# Substitutions in a nanobody against a Paracoccus N-acetyltransferase domain

The target is an N-acetyltransferase domain-containing protein from Paracoccus, and the sequence used may be just one domain of it. The site spans helical stretches around target L21 and L128, a strand running from F28 to G32, and nearby loops.

Target: MLPLRLRAEHRDGPQSGMGLLARHPARFRLRGLNRPDAPLLAAHLLRLSPEDRRARFHGGMSESAINGYVNRIDWHGAYVFGTFIGGELRGVAELVPMGDGDAEIAVSVEPRFRHDGLGRLLVVAAMLAARRLGMARVVLDYLPRNTAMAALMKELGARTQFKGQVIEAVITLPARQEAGATEEA

Starting nanobody: QVQLQESGGGLVQAGGSLRLSCAASGRTSSIFEMGWFRQAPGKEREFVTAIFWSIGYTNYADSVKGRFTISRDNAKNTAYLQMNSLKPEDTAVYYCAGLFLVNRALGEFELYWGQGTQVTVSS

This is the structural model for those sequences.
């Protein structure tokens, strides 16, 4: 089966992690992952479908390749965040500084939780971490057919361009707000 | 720790306007996202709108887009919901919700709720 049919949720506008917690009062956590969490990260990535792995890694990855990737993470040079719902890791964001004030964000969410706003929450959390680290921009790469990511990048105001087989999205991080500033949407 | 206090609800004629406020107290430097949900009698609580505190990005449920506007005042740790062109279908208890970083060392977030404020839109 070549095309992956995404489940569309009717009346499913953009949602935050608050929407997930309102429907499922199980304990929600978003925390940094460290080297002891490597098995949790590997298990999460192995639960992704081939299509989801392609979206995350821009190509298929075998079990051994995923384990190798996780074993090579520089846990001191990258910032890895995990979302836990009911104690189970359901989504991950990785923030990797690239130099020159840029950082790359990679995100994966298990399909069961994809339409609950968890990906949006993870990306914004990584953007805030990048901003606190003094980064000026964050960069995300995704396949052109990844319509969920495309919608999120448009919502977040990313500038996009084709770069070979992928779309590169660049988000300029807002300057830190001075105390007392008020914004309207 | 964190408390959310809502205000501004009431009775209004269809086509009218109301402005809700939600003031956060306690560990307010940890606000990540604030917004509103609503619950009409006999229905499930539904998302209305939210704003990411530090970067100001917003989202809205389709049913309120173009009529409702969320904003924030960082100095007062307060979110505002301007509700215009109100319809009887907007009648509900409106709950402020806030997602807070409650343990920076562990990266833990928690969701807090206000007590709710009644909005009633008459024909």
């Amino acid at each position: 089966m070549l095309p992956l049919r995404l489940r569309a949720e009717h009346r499913d506008g953009p949602q935050s992690g608050m929407g997930l917690l309102a429907r499922h009062p199980a304990r929600f956590r978003l925390r940094g992952l460290n080297r002891p969490d490597a098995p949790l990260l590997a298990a999460h990535l192995l639960r992704l479908s081939p299509e989801d792995r392609r979206a995350r890694f821009h190509g298929g990855m075998s079990e051994s390749a995923i384990n190798g990737y996780v074993n090579r993470i520089d846990w001191h040079g990258a910032y890895v965040f995990g979302t836990f719902i009911g104690g189970e890791l359901r989504g991950v964001a990785e923030l990797v500084p690239m130099g020159d004030g840029d950082a790359e964000i990679a995100v994966s969410v298990e399909p069961r939780f994809r339409h609950d706003g968890l990906g949006r929450l993870l990306v914004v959390a990584a953007m805030l971490a990048a901003r606190r680290l003094g980064m000026a921009r964050v960069v995300l790469d995704y396949l052109p057919r990844n319509t969920a990511m495309a919608a999120l990048m448009k919502e977040l105001g990313a500038r996009t361009q084709f770069k070979g087989q992928v779309i590169e999205a660049v988000i300029t991080l807002p300057a830190r707000q001075e105390a007392g500033a008020t914004e309207e949407a | 720790q964190v408390q959310l206090q809502e205000s501004g609800g009431g009775l209004v004629q269809a086509g009218g306007s109301l402005r809700l406020s939600c003031a956060a107290s306690g560990r307010t430097s940890s606000i990540f996202e604030m917004g509103w949900f609503r619950q009409a009698p006999g229905k499930e609580r539904e998302f209305v709108t939210a704003i990411f505190w530090s970067i100001g990005y917003t989202n809205y449920a389709d049913s309120v887009k173009g009529r409702f506007t969320i904003s924030r005042d960082n100095a007062k740790n307060t979110a505002y919901l301007q509700m215009n062109s109100l319809k009887p279908e907007d009648t509900a208890v409106y709950y402020c919700a806030g997602l807070f970083l409650v343990n920076r060392a562990l990266g833990e977030f928690e969701l807090y709720w206000g007590q709710g404020t009644q909005v009633t839109v008459s024909s």

Numbering is sequential along each chain, with no antibody scheme applied. All structures and binding effects here are computed predictions rather than measurements, so they may be mistaken. Each trial makes one substitution in the best design so far and is compared with that design.

## Trial 1: S54E

S54E, in CDR2, is predicted to weaken binding. The serine hydrogen-bonds to target R131, both directly and through its backbone. Glutamate might seem a natural partner for arginine, but this variant has no reliably modelled pose, so the cause is uncertain. Serine stays.

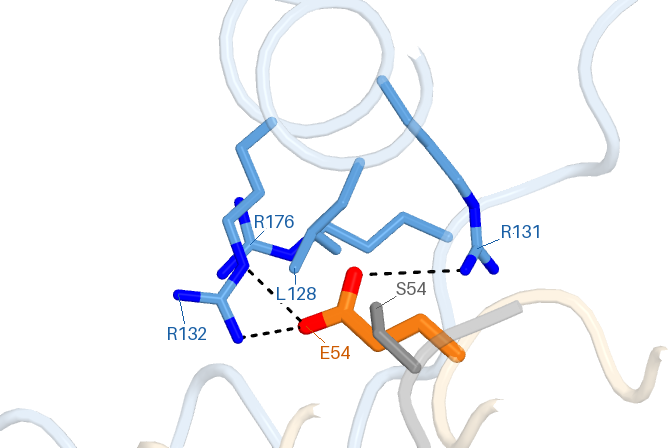
Binder S54E beside target L128, R131, R132 and R176, with the old side chain gray, the new one orange and target residues blue. Only one of the repeated predictions is pictured each time, with dashes for its possible hydrogen bonds; the discussion ignores those that don't recur across predictions.

## Trial 2: I55V

By the score, I55V is level with the starting design. This CDR2 isoleucine rests against target P174, and valine meets both P174 and L128. Binder Y57 and T58 also pick up contacts, yet no advantage results, and the substitution is dropped.

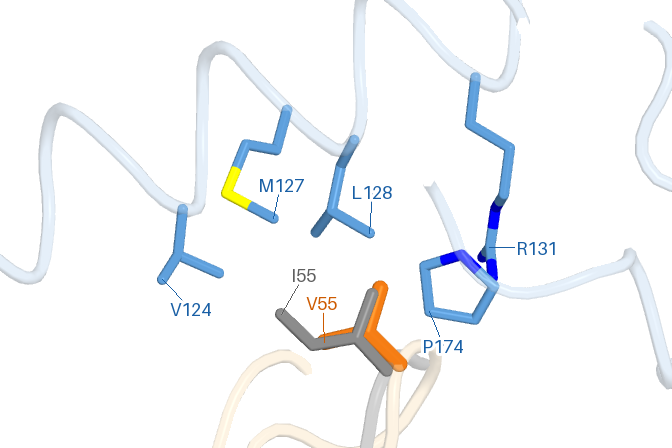
I55V with target V124, M127, L128, R131 and P174.

## Trial 3: G107F

G107F leaves predicted binding about the same. The CDR3 glycine makes a backbone hydrogen bond with target R31, whereas phenylalanine lies against target F81 and A129. The nanobody shifts, losing the S54 bond to target R131 and the I55 contact with P174. Gains and losses may cancel, and glycine is kept.

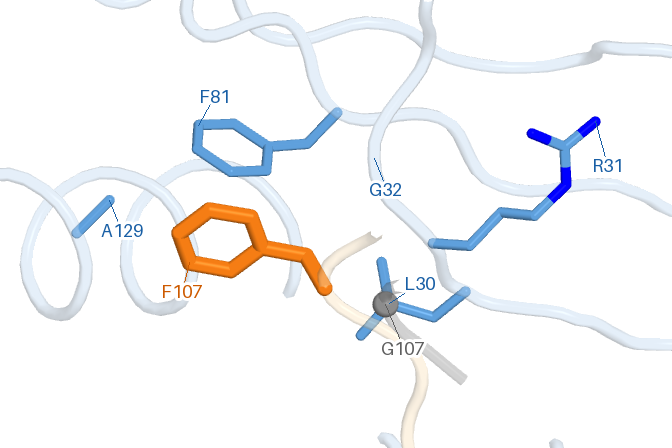
G107F with target L30, R31, G32, F81 and A129.

## Trial 4: L111K

L111K, also in CDR3, scores about even. Leucine sits against target L21. In a shifted pose, lysine keeps that contact, adds target H24 and hydrogen-bonds to the backbone at L21 and A26. Its long hydrocarbon stem can plausibly stand in for leucine while the charged tip finds a polar partner. It is not adopted.

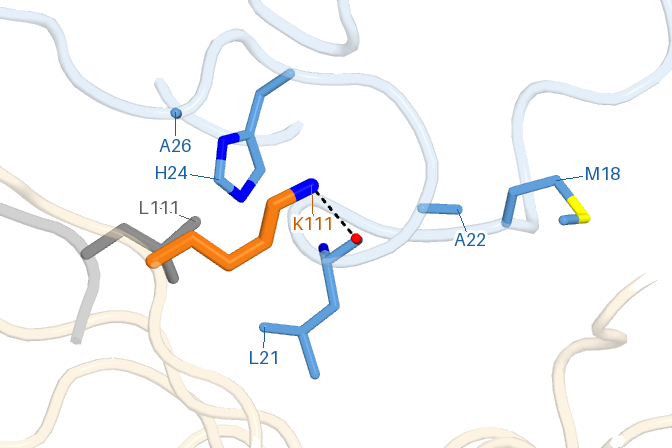
L111K with target M18, L21, A22, H24 and A26.

## Trial 5: F109Y

F109Y is predicted to strengthen binding. The CDR3 phenylalanine lies on target F28 and L30. Tyrosine stays on L30, pairs its backbone with that residue's and reaches target A185. As the pose adjusts, binder R45 meets target A22, while I55 loosens from P174.

The added hydroxyl has no evident hydrogen bond of its own, so the benefit may come from how the loop settles against the strand. This becomes the best design so far.

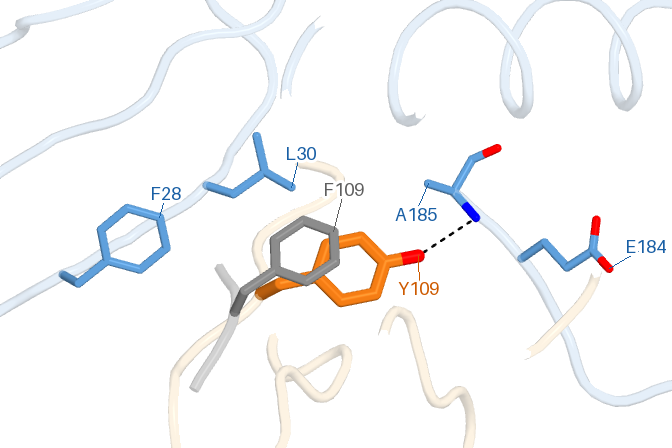
F109Y with target F28, L30, E184 and A185.

## Trial 6: L106M

L106M makes no real difference to the score. Both residues form a backbone hydrogen bond with target G32, and methionine also leans on target R31. This CDR3 position seems to work mainly through its main chain, which the swap preserves. Leucine remains.

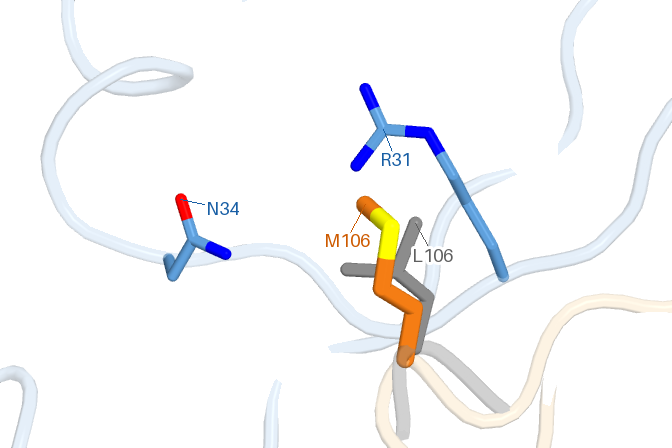
L106M with target R31 and N34.

## Trial 7: L111D

L111D is far inferior by the score. Leucine now contacts target M18 and L21, while the aspartate variant cannot be placed with confidence. A likely explanation is that aspartate holds its charge close to this greasy surface, lacking the long stem that lysine offers. The substitution is discarded.

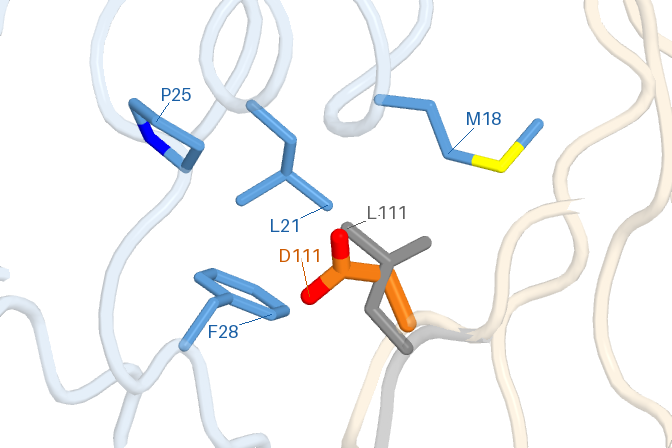
L111D laid onto the earlier design's pose, with target M18, L21, P25 and F28.

## Trial 8: R104Y

Binding is predicted to weaken with R104Y. The CDR3 arginine only grazes target E183, and the tyrosine variant yields no dependable pose. Losing an attraction to that glutamate could matter, but so faint a contact does not really explain the result. Arginine stays.

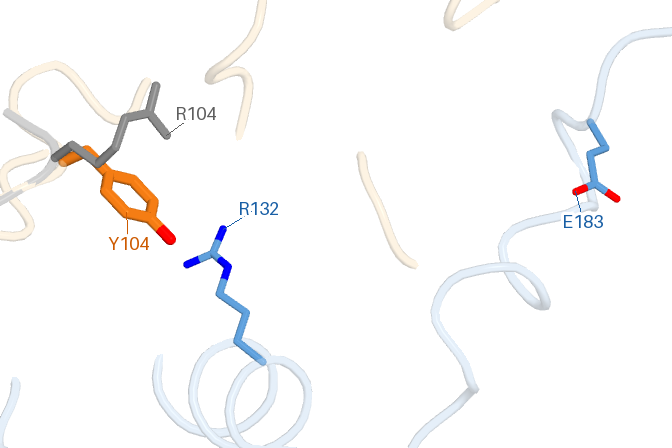
R104Y with target R132 and E183.

## Trial 9: G107S

G107S is neutral by the score. Glycine at this stage just brushes target L30, R31 and G32, and serine adds only a light touch on R132. With phenylalanine also tolerated, the position appears to have room to spare. Glycine is retained.

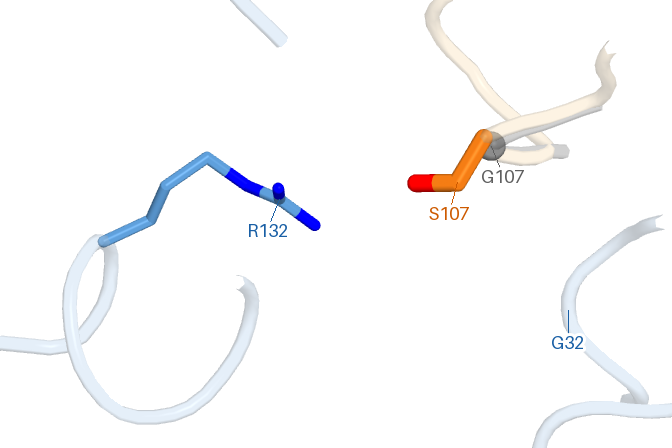
G107S with target G32 and R132.

## Trial 10: F32L

Predicted binding holds steady with F32L. The CDR1 phenylalanine covers target L30, L121, V124, A125 and L128. Leucine keeps only L121 and A125, while binder I55 takes up contact with V124. A smaller hydrophobic residue apparently suffices, but it brings no gain and is not carried forward.

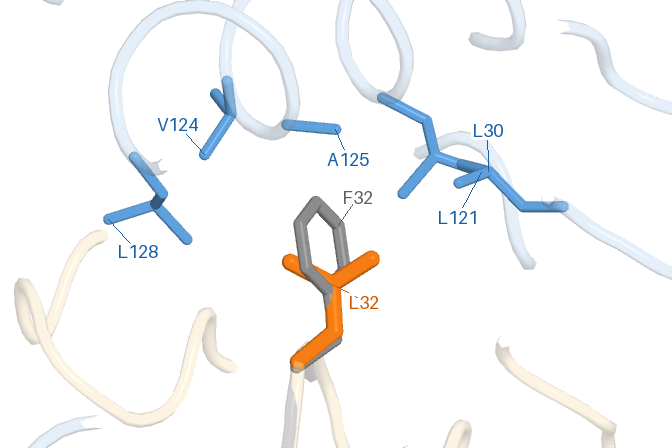
F32L with target L30, L121, V124, A125 and L128.

## Trial 11: I55T

I55T is inferior by the score. Isoleucine here sits loosely near target V124, L128, R131 and P174, and the threonine variant has no trustworthy pose. Threonine is shaped like the valine tolerated earlier, so its polar hydroxyl may be what suits this mostly nonpolar patch poorly. It is set aside.

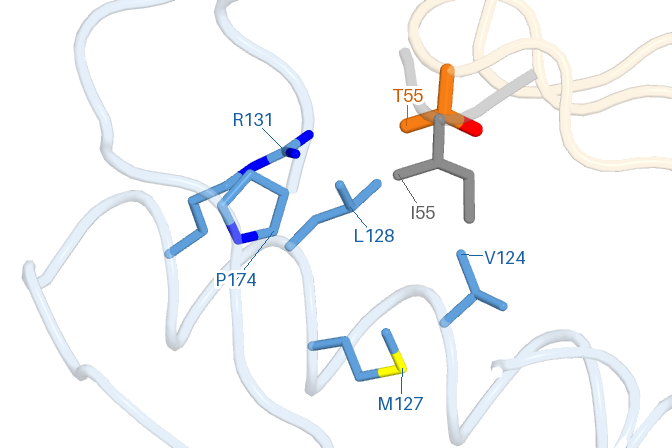
I55T with target V124, M127, L128, R131 and P174.

## Trial 12: I55L

I55L is superior by the score. Where isoleucine only skims the surface, leucine settles against target M127, L128, R131 and P174. Binder Y57 gains M127 and P174 too, and G107 forms a backbone bond with target L30, though a few contacts elsewhere lapse.

Leucine has the same atoms as isoleucine but branches farther from the backbone, which probably puts its bulk where the target can meet it. The best design so far now carries F109Y + I55L.

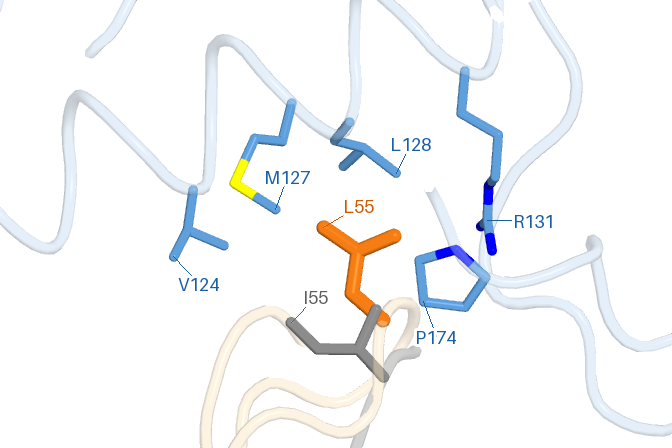
I55L with target V124, M127, L128, R131 and P174.

## Trial 13: L55V

Shortening that residue with L55V is predicted to weaken binding. Valine loses target M127 and P174 and is left in glancing contact with L128, R131 and A179. The pose moves, breaking the bonds from binder S54 to target R131 and from G107 to L30. Valine only matched isoleucine earlier, so this supports the idea that leucine's reach matters. Leucine stays.

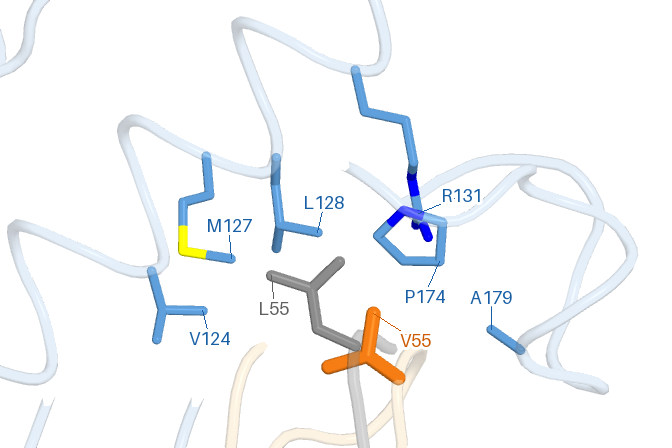
L55V with target V124, M127, L128, R131, P174 and A179.

## Trial 14: A97V

A97V, at the base of CDR3, has little effect on predicted binding. Valine turns alanine's faint contact with target M18 into a firmer one, but binder N59 loses a hydrogen bond to the backbone of target Q15. The two effects may offset each other, and alanine is kept.

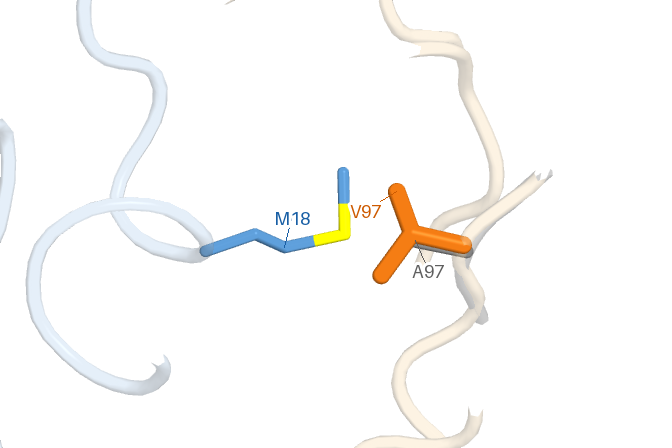
A97V with target M18.

## Trial 15: L111I

L111I comes out inferior by the score. Leucine now touches target M18, L21 and A22, while isoleucine misses A22. Branching next to the backbone may cost it the reach that leucine and lysine share. Hydrophobicity alone does not seem sufficient here, and leucine remains.

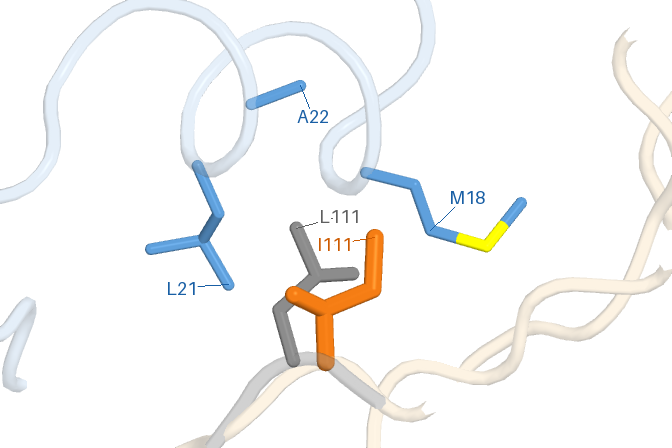
L111I with target M18, L21 and A22.

## Trial 16: Y109N

Y109N is predicted to weaken binding greatly. Tyrosine in this design lies on target F28 and L30 and makes a backbone bond with F28. Asparagine instead touches target R29 and hydrogen-bonds to the L30 backbone, while the pose shifts and binder G107 loses its own bond to L30. A small polar group probably cannot replace a ring covering hydrophobic side chains, and tyrosine stays.

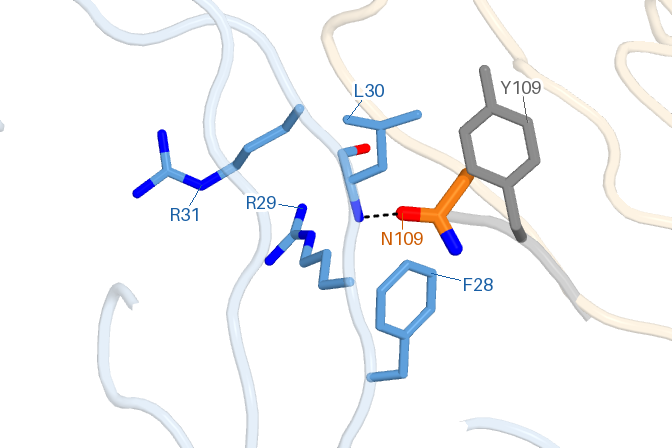
Y109N with target F28, R29, L30 and R31.

## Trial 17: Y109F

The reversion Y109F is inferior by the score. Phenylalanine still covers target F28 and L30, but the backbone bond with F28 disappears. This agrees with trial 5: the ring seems to provide the packing, and tyrosine additionally favors backbone pairing with the strand, for reasons the contacts leave unclear. Tyrosine is retained.

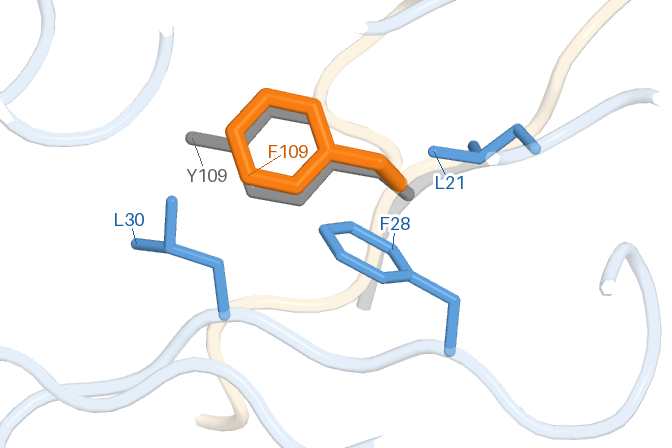
Y109F with target L21, F28 and L30.

## Trial 18: E33F

E33F is predicted to strengthen binding by a large margin. The CDR1 glutamate hydrogen-bonds to target S16, touches M18 and forms a salt bridge with R120. Phenylalanine gives up those polar interactions and nestles against target M18, L21 and L121. In the shifted pose, binder F32 regains target V124, F37 moves from M18 and G19 to L21, and R45 returns to A22.

Burying a charge costs favorable interactions with water, and the glutamate's partners may not have repaid that cost. A ring probably fills this hydrophobic spot better. The substitution is kept.

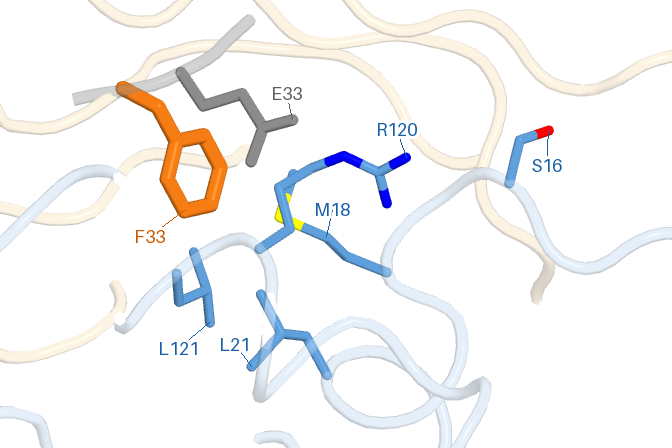
E33F with target S16, M18, L21, R120 and L121.

## The resulting design

The overall best is E33F + I55L + F109Y. It is far superior to the starting nanobody by the score, and its interface is modelled with confidence.

Final nanobody: QVQLQESGGGLVQAGGSLRLSCAASGRTSSIFFMGWFRQAPGKEREFVTAIFWSLGYTNYADSVKGRFTISRDNAKNTAYLQMNSLKPEDTAVYYCAGLFLVNRALGEYELYWGQGTQVTVSS

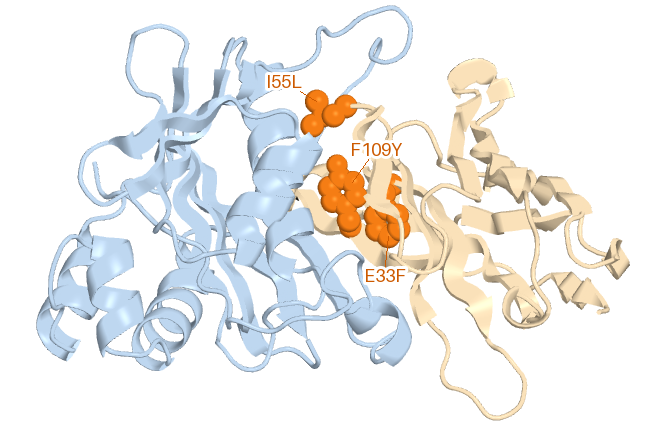
The whole final complex, with the target pale blue, the binder pale orange and side chains that differ from the start as orange spheres.

## What this target wants from a binder

The predictions favor a hydrophobic center. Binder F32, F33 and F52 together cover target M18, L21, L121, V124, A125 and L128. Phenylalanine is much preferred to glutamate at 33, while 32 also accepts leucine. Framework residues F37, F47 and W113 extend the contact around target M18, A22 and P25, although they were not varied.

In CDR2, the predictions favor leucine at 55, reaching target M127, L128 and P174 alongside Y57, with serine at 54 next to target R131. In CDR3, they favor tyrosine at 109, which packs against the strand around target L30 and pairs with its backbone. Position 111 appears to need a side chain that extends across target L21, as leucine and lysine do. Binder E108 and E110, both untested, add salt bridges to target R29.

Avoid short polar or charged residues on the hydrophobic patches, especially aspartate at 111 and asparagine at 109, and also threonine at 55. Residues that branch next to the backbone trail leucine at both 55 and 111. S54E and R104Y are disfavored too, for less certain reasons. The substitutions tried at 97, 106 and 107 are tolerated, but their extra contacts bring no predicted gain.